An arginine heads a run of valine and leucines along one β-strand of the target, a thiamin pyrophosphokinase thiamin-binding domain-containing protein from Strongyloidea.

Target sequence, possibly a single domain: MTREGTNTLRLLASRVLLLGGTSGRFDHTMAAINSLYYSSKIMDKDVFCLDGENLTCVLDEGEYVINVDRQHVTGTCGVIPFCQRPTVVTMKGFRWDLEDTKMSFGGIVSTSNFMEKDVLIVKTSAPLIFTMELATTSLL

Starting minibinder, 66 residues: MLRRTLRITSRFIRDPRPQSDDPNDIWLVIQGIYDDSDGDPKIRVYAAVYDAKGELLDYEEIAVIQ

Co-folded model of the target and the binder:
């Protein structure tokens, strides 16, 4: 396969998966999050990071309808406003929903939340980290 | 503000080939693999391209990080 052919196929990809190493270094975790943020600015693609049992993405400013295959998640999740911008969030379909709630890194964050529905709604005025725990059977 | 639909799939385990409901999806998978087999620790970075059924279309080692 020539490099030209490989690059063409990469450009056609509509979804991107970043697989994490197993090093356990926190700076690698932060670098992966940085890559998710960078990707959201320059790509019109869905980008995910998979590291162990944790699937993570960035929800940029906007409104999302999120379809979840609940067979493959534990339900545990988090929504984190990992930037210091005014962030107003509405979340529906979670155990701990939010309605027009001001979130900030250093203020209100949503950890140890739970996906109660197959279809989730998230509306945000600024980028959010959305992360979820995959089920053990999905990790096999 | 545009409304977007995001689908979360979790068929990556054991076989890192993604699979998805939209038959037109093309996945780019970037993976770093730790390798110290020769006593010189490094991370080999691979790019793989899969179709929606998880069939491999292409792959290449694209970087080595030491």

All structures and binding outcomes here come from computation, not measurement. Each mutant carries substitutions in the binder and is compared with the current lead, initially the starting design.

## Mutant 1

What does Ile26Leu/Ile30Val, in the binder's second strand, do?

Prediction: Computed binding goes down, so the starting design stays. Neither design is placed reliably on the target, leaving no contacts to explain the difference.

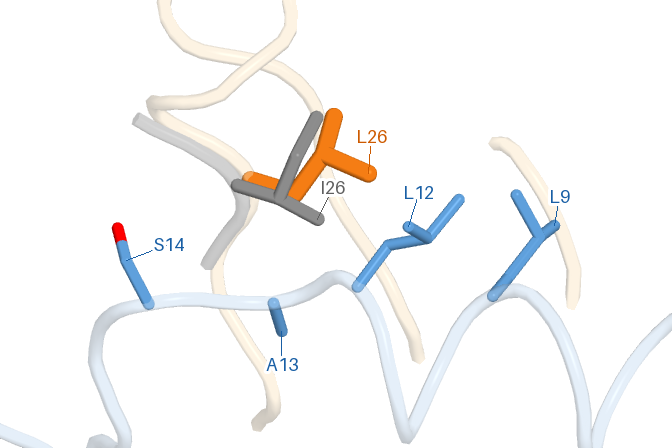
Ile26Leu near target Leu9, Leu12, Ala13 and Ser14, with the old side chain gray, the new one orange and target residues blue. Only one of the repeated predictions is pictured each time, with dashes for its possible hydrogen bonds; some don't hold up in repeat predictions, and the text doesn't count them.

## Mutant 2

How does the loop substitution Thr9Pro fare?

Prediction: It outperforms the starting design in silico and becomes the current lead. The binder now has a credible placement, with Pro9 against target Phe48 and Leu55. Proline may stiffen the loop while offering this hydrophobic patch a nonpolar ring.

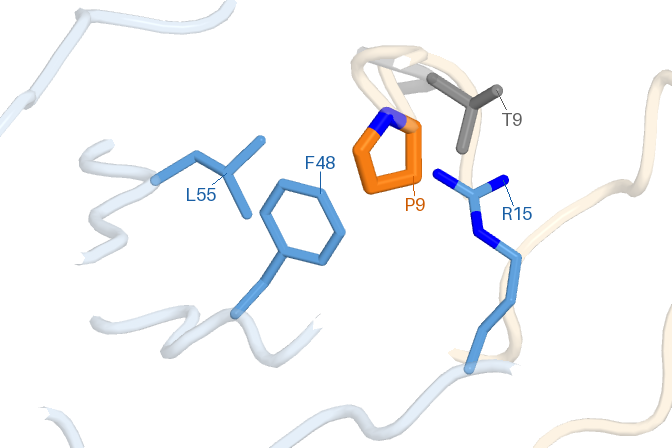
Thr9Pro with target Arg15, Phe48 and Leu55.

## Mutant 3

What follows from Arg14Lys/Leu28Pro, in the loop and second strand?

Prediction: Computed binding falls sharply, and the pair is dropped. In the current lead, Arg14 forms a backbone hydrogen bond with target Leu140, and Leu28 pairs with the backbone of target Arg15 and Leu17. The mutant has no dependable placement. Proline lacks the amide hydrogen used in strand pairing, making it the likelier cause, though it is not tested alone.

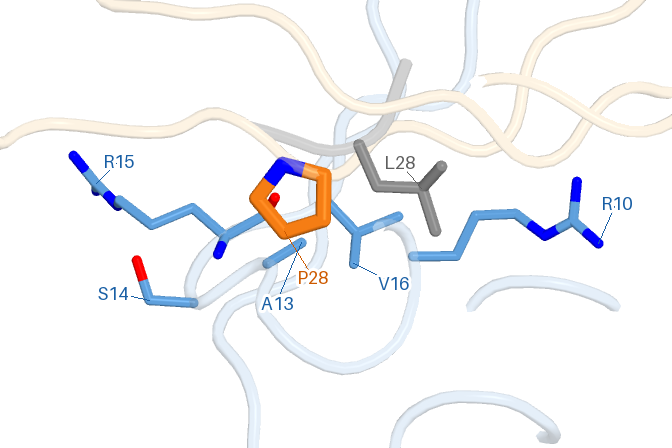
Leu28Pro overlaid on the earlier pose, with target Arg10, Ser14, Arg15 and Val16.

## Mutant 4

What happens with Ile8Lys in the loop?

Prediction: The mutant is predicted to bind far worse. Ile8 nestles among target Ile66, Asn67, Val68 and Met132, whereas the lysine version cannot be docked with confidence. Burying a charge in this largely nonpolar pocket is probably costly.

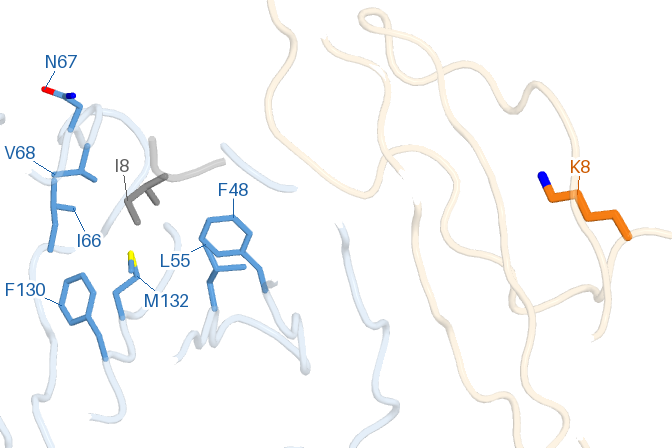
Ile8Lys overlaid on the earlier pose, with target Ile66, Asn67, Val68 and Met132.

## Mutant 5

How does Arg4Tyr, in the first strand, compare?

Prediction: Computed binding is about unchanged, and Arg4 stays. Both residues lie against target Tyr64 and pair with the backbone of target Glu63 and Val65. A hydrogen bond to that tyrosine and some contacts elsewhere disappear, so the preserved pairing may matter more.

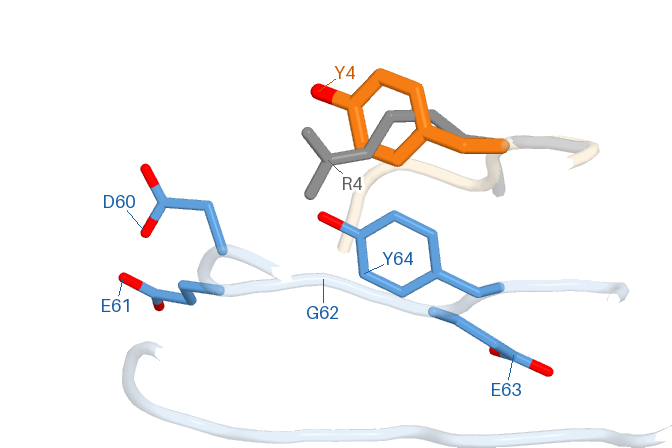
Arg4Tyr with target Glu61, Glu63 and Tyr64.

## Mutant 6

What does Met1Gln/Leu2Asn do at the N-terminus?

Prediction: It roughly ties the current lead in silico and is not kept. Gln1 gives up methionine's contact with target Gly62, while position 2 still only grazes target Glu63. These side chains seem to contribute little.

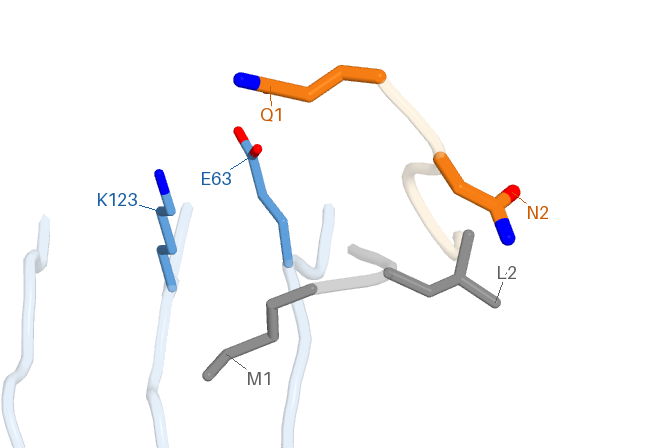
Met1Gln/Leu2Asn near target Glu63 and Lys123, with the old binder overlaid on the new pose.

## Mutant 7

How does Phe12Leu/Gln31Leu, in the loop and second strand, perform?

Prediction: It underperforms in silico. In the current lead, Phe12 touches target Leu17, Leu50, Leu134 and Leu139, and Gln31 touches target Leu19. The mutant's placement is uncertain, and the loss cannot be assigned to either substitution.

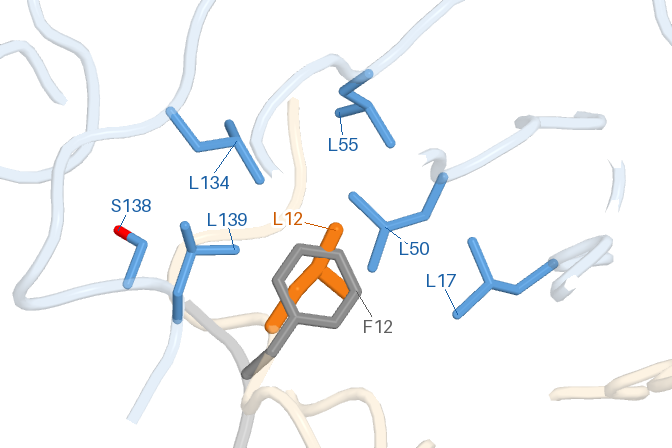
Phe12Leu with target Leu17, Leu50, Leu134 and Leu139.

## Mutant 8

What comes of Asp58Gly in the fourth strand?

Prediction: Computed binding holds about level, and Asp58 stays. Aspartate rests on target Leu9, which glycine hardly reaches, suggesting that this contact is dispensable.

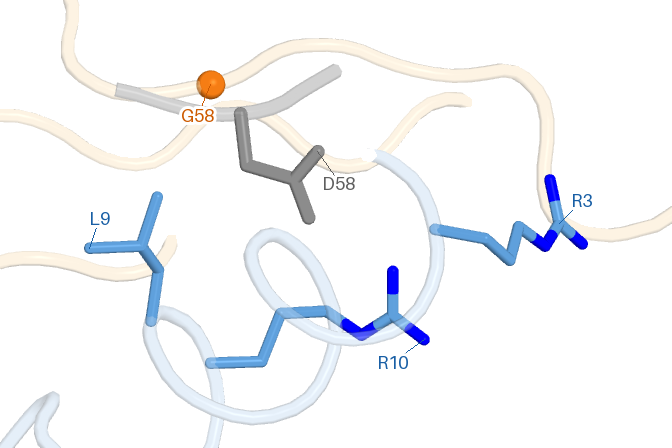
Asp58Gly with target Arg3, Leu9 and Arg10.

## Mutant 9

What is the effect of Leu2Phe/Pro16Gly, in the first strand and loop?

Prediction: Computed binding goes up greatly, making this the current lead. The contacts do not explain why: position 2 still just brushes target Glu63, and Gly16 loosens proline's packing against target Leu19 and Leu50. Glycine might relieve loop strain, but neither substitution is isolated.

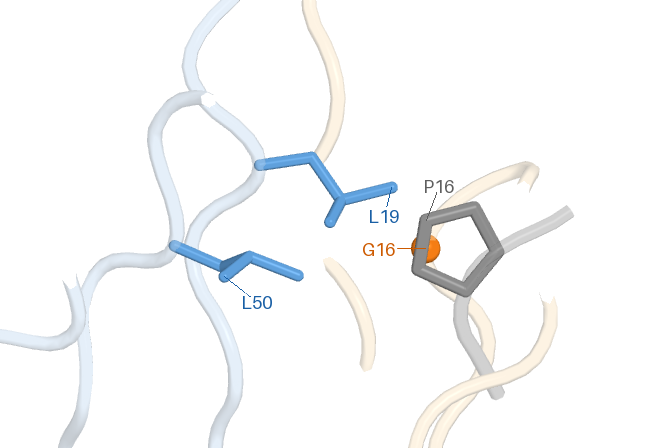
Pro16Gly with target Leu19 and Leu50.

## Mutant 10

How does Ser10Lys fare in the loop?

Prediction: It is predicted to bind worse. Lysine keeps serine's contacts with target His72 and Ser138 and adds a salt bridge to target Asp69, while binder Leu28 loses contact with target Val16. The new charge pair may not repay the cost of desolvating and ordering a long side chain.

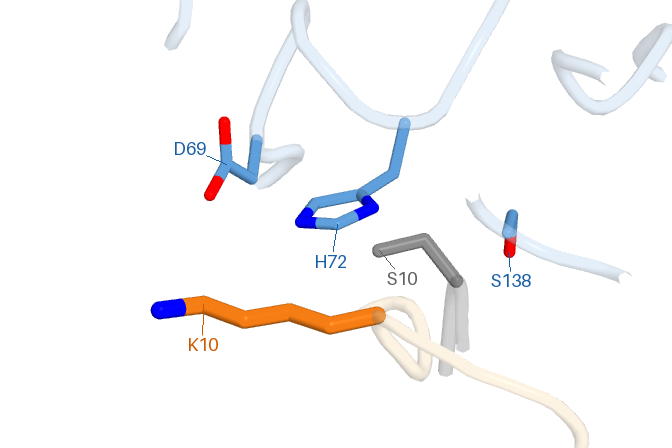
Ser10Lys with target Asp69, His72 and Ser138.

## Mutant 11

What does the loop substitution Phe12Tyr do?

Prediction: Computed binding scarcely moves, and Phe12 stays. Phenylalanine sits against target Leu17, Leu50 and Leu134, whereas tyrosine holds no lasting contact. Binder Arg14 gains interactions, including a salt bridge to target Glu53, which may compensate.

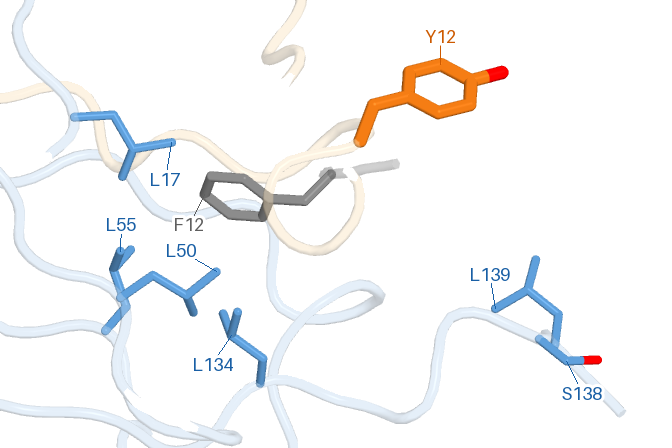
Phe12Tyr with target Leu17, Leu50, Leu134 and Ser138.

## Mutant 12

What about Phe12Leu on its own?

Prediction: It performs much like the current lead in silico and is not adopted. Leucine trades phenylalanine's packing partners for target Leu55 and keeps the backbone bond to target Ser138. This casts suspicion on Gln31Leu in mutant 7, although the lead has since changed.

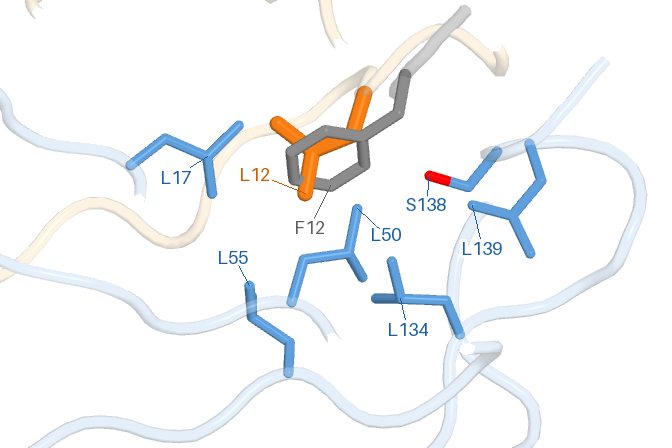
Phe12Leu with target Leu17, Leu50, Leu55 and Ser138.

## Mutant 13

How does Ile13Thr, next along the loop, compare?

Prediction: It is predicted to bind better and becomes the current lead. Both residues merely skim target Leu140, so the contacts offer no explanation. A small polar side chain may simply suit a position with little to pack against.

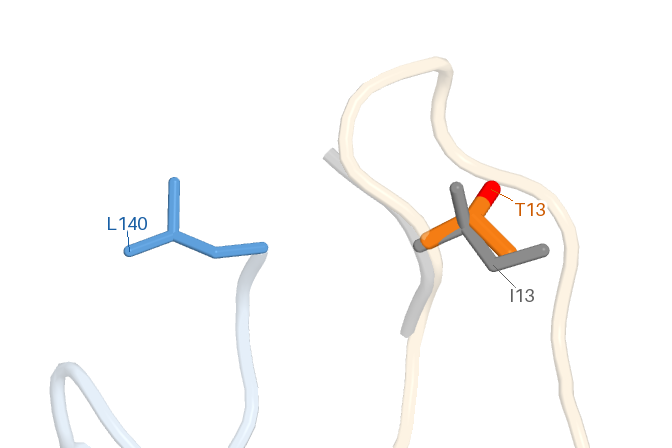
Ile13Thr with target Leu140.

## Mutant 14

What happens with Arg7Tyr in the first strand?

Prediction: Computed binding goes down. Arg7 lies against target Arg15 despite their like charges. Tyrosine keeps the backbone hydrogen bond to that arginine but leans on target Asn67 instead, so the lost packing may outweigh any relief from repulsion.

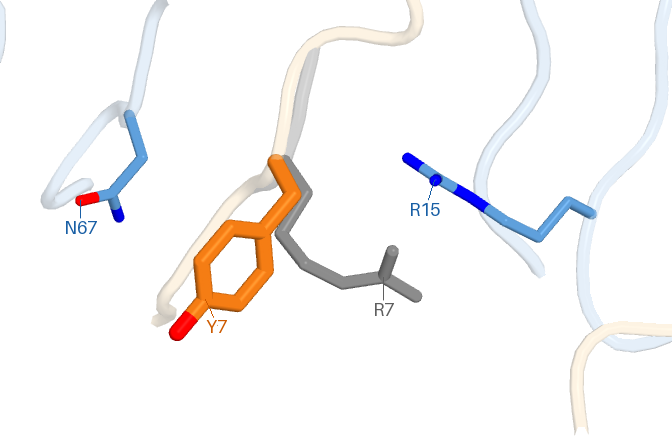
Arg7Tyr with target Arg15 and Asn67.

## Mutant 15

What does Pro9Glu do in the loop?

Prediction: The mutant underperforms in silico. Glutamate forms a salt bridge with target Arg15 but gives up proline's contacts with target Phe48 and Leu55. As in mutant 2, a rigid nonpolar residue appears to fit better than a polar one.

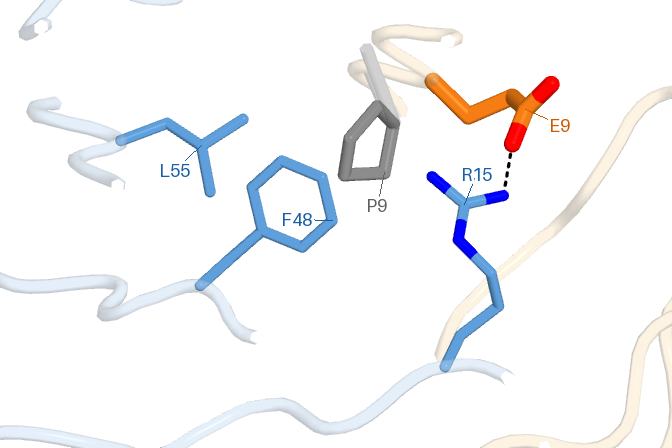
Pro9Glu with target Arg15, Phe48 and Leu55.

## Mutant 16

How does Phe2Ser/Arg4Tyr, in the first strand, perform?

Prediction: It outperforms the current lead in silico and replaces it. Ser2 pairs with the backbone of target Glu63, which Phe2 hardly touches. Tyr4 keeps the strand pairing and exchanges arginine's hydrogen bonds to target Glu61 and Tyr64 for packing and a hydrogen bond with target Asp46. Since Arg4Tyr alone is neutral in an earlier lead, the gain may depend on Ser2, the combination or the changed background.

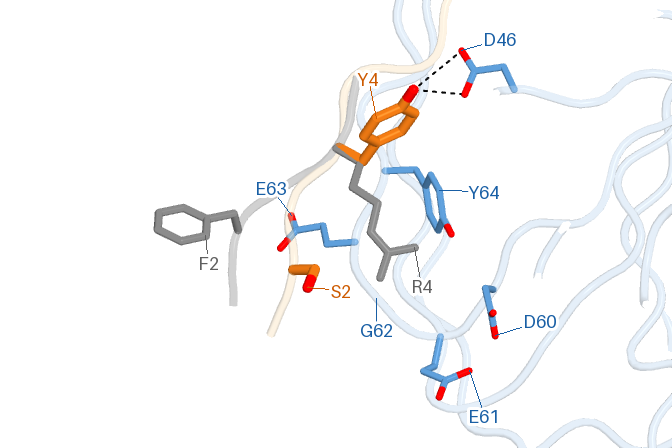
Phe2Ser/Arg4Tyr with target Asp46, Glu61, Glu63 and Tyr64.

## Mutant 17

What follows from Arg11Ser/Trp27Tyr, in the loop and second strand?

Prediction: The pair is predicted to bind worse. Arg11 reaches target His72, Thr137, Ser138 and Leu140, while serine only brushes the histidine. Trp27 covers target Arg15, Val16, Leu17 and Phe48, while tyrosine engages just the arginine. Either reduction in coverage could be responsible.

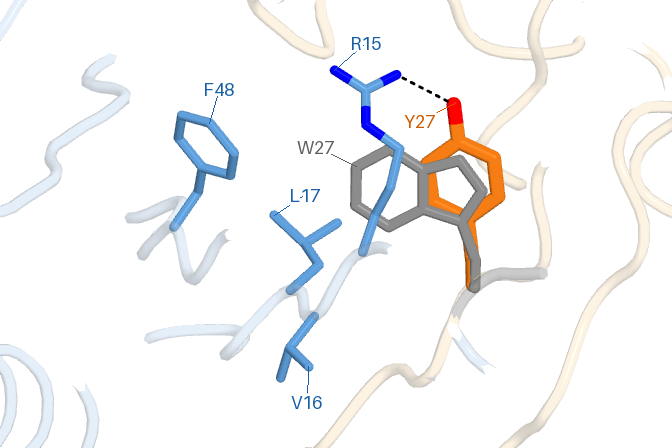
Trp27Tyr with target Arg15, Val16, Leu17 and Phe48.

## Mutant 18

What is the effect of Ile8Leu/Arg11Tyr in the loop?

Prediction: Computed binding drops steeply. Leu8 stays in the hydrophobic pocket but loses its packing and backbone bond with target Asn67. Tyr11 loses arginine's contacts with target His72 and Thr137. Side-chain branching at position 8 may matter, but the two effects cannot be separated.

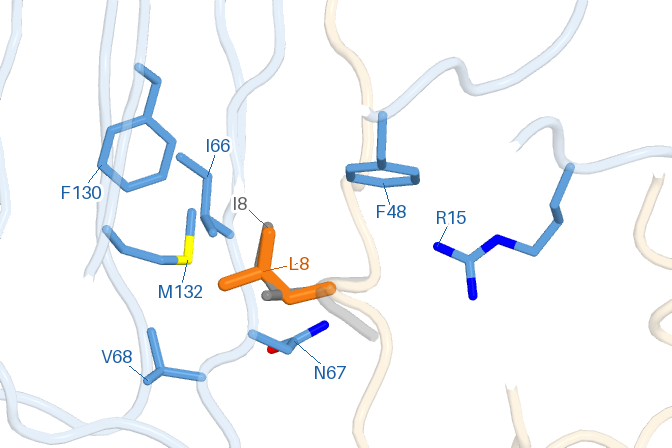
Ile8Leu with target Ile66, Asn67, Val68 and Met132.

## What the target wants

Mutant 16 is the best design overall. It carries Leu2Ser/Arg4Tyr/Thr9Pro/Ile13Thr/Pro16Gly relative to the start and is predicted to bind far better, with a confidently modelled interface.

Final sequence: MSRYTLRIPSRFTRDGRPQSDDPNDIWLVIQGIYDDSDGDPKIRVYAAVYDAKGELLDYEEIAVIQ

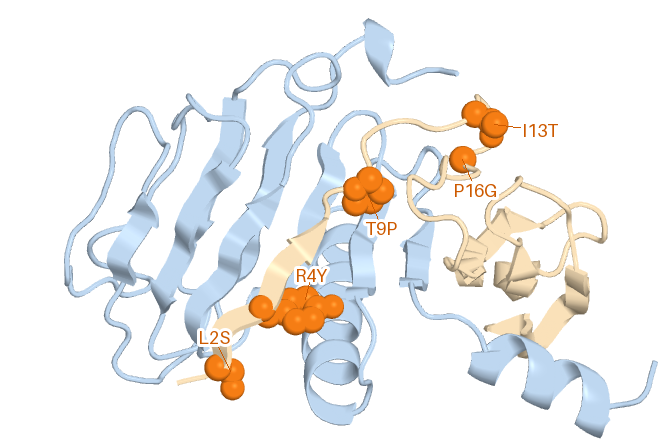
The final complex, with the target pale blue, the binder pale orange and side chains that differ from the start as orange spheres.

The predictions favor a binder that pairs with two target strands. Binder positions 2, 4, 6 and 8 follow the backbone of target Glu63 to Asn67, while binder positions 26, 28 and 30 follow target Ser14 to Leu19. Around this framework they favor nonpolar packing from Ile8, Pro9 and probably Trp27, with arginine at position 7 and probably 11. Threonine is preferred to isoleucine at 13, whereas Ser2, Tyr4 and Gly16 are supported only as members of pairs. Positions 1, 12 and 58 appear more tolerant.

The predictions disfavor lysine at binder positions 8 and 10, glutamate at 9 and, most likely, proline within the paired second strand. A new salt bridge does not ensure better computed binding here, particularly when hydrophobic packing is lost along with it.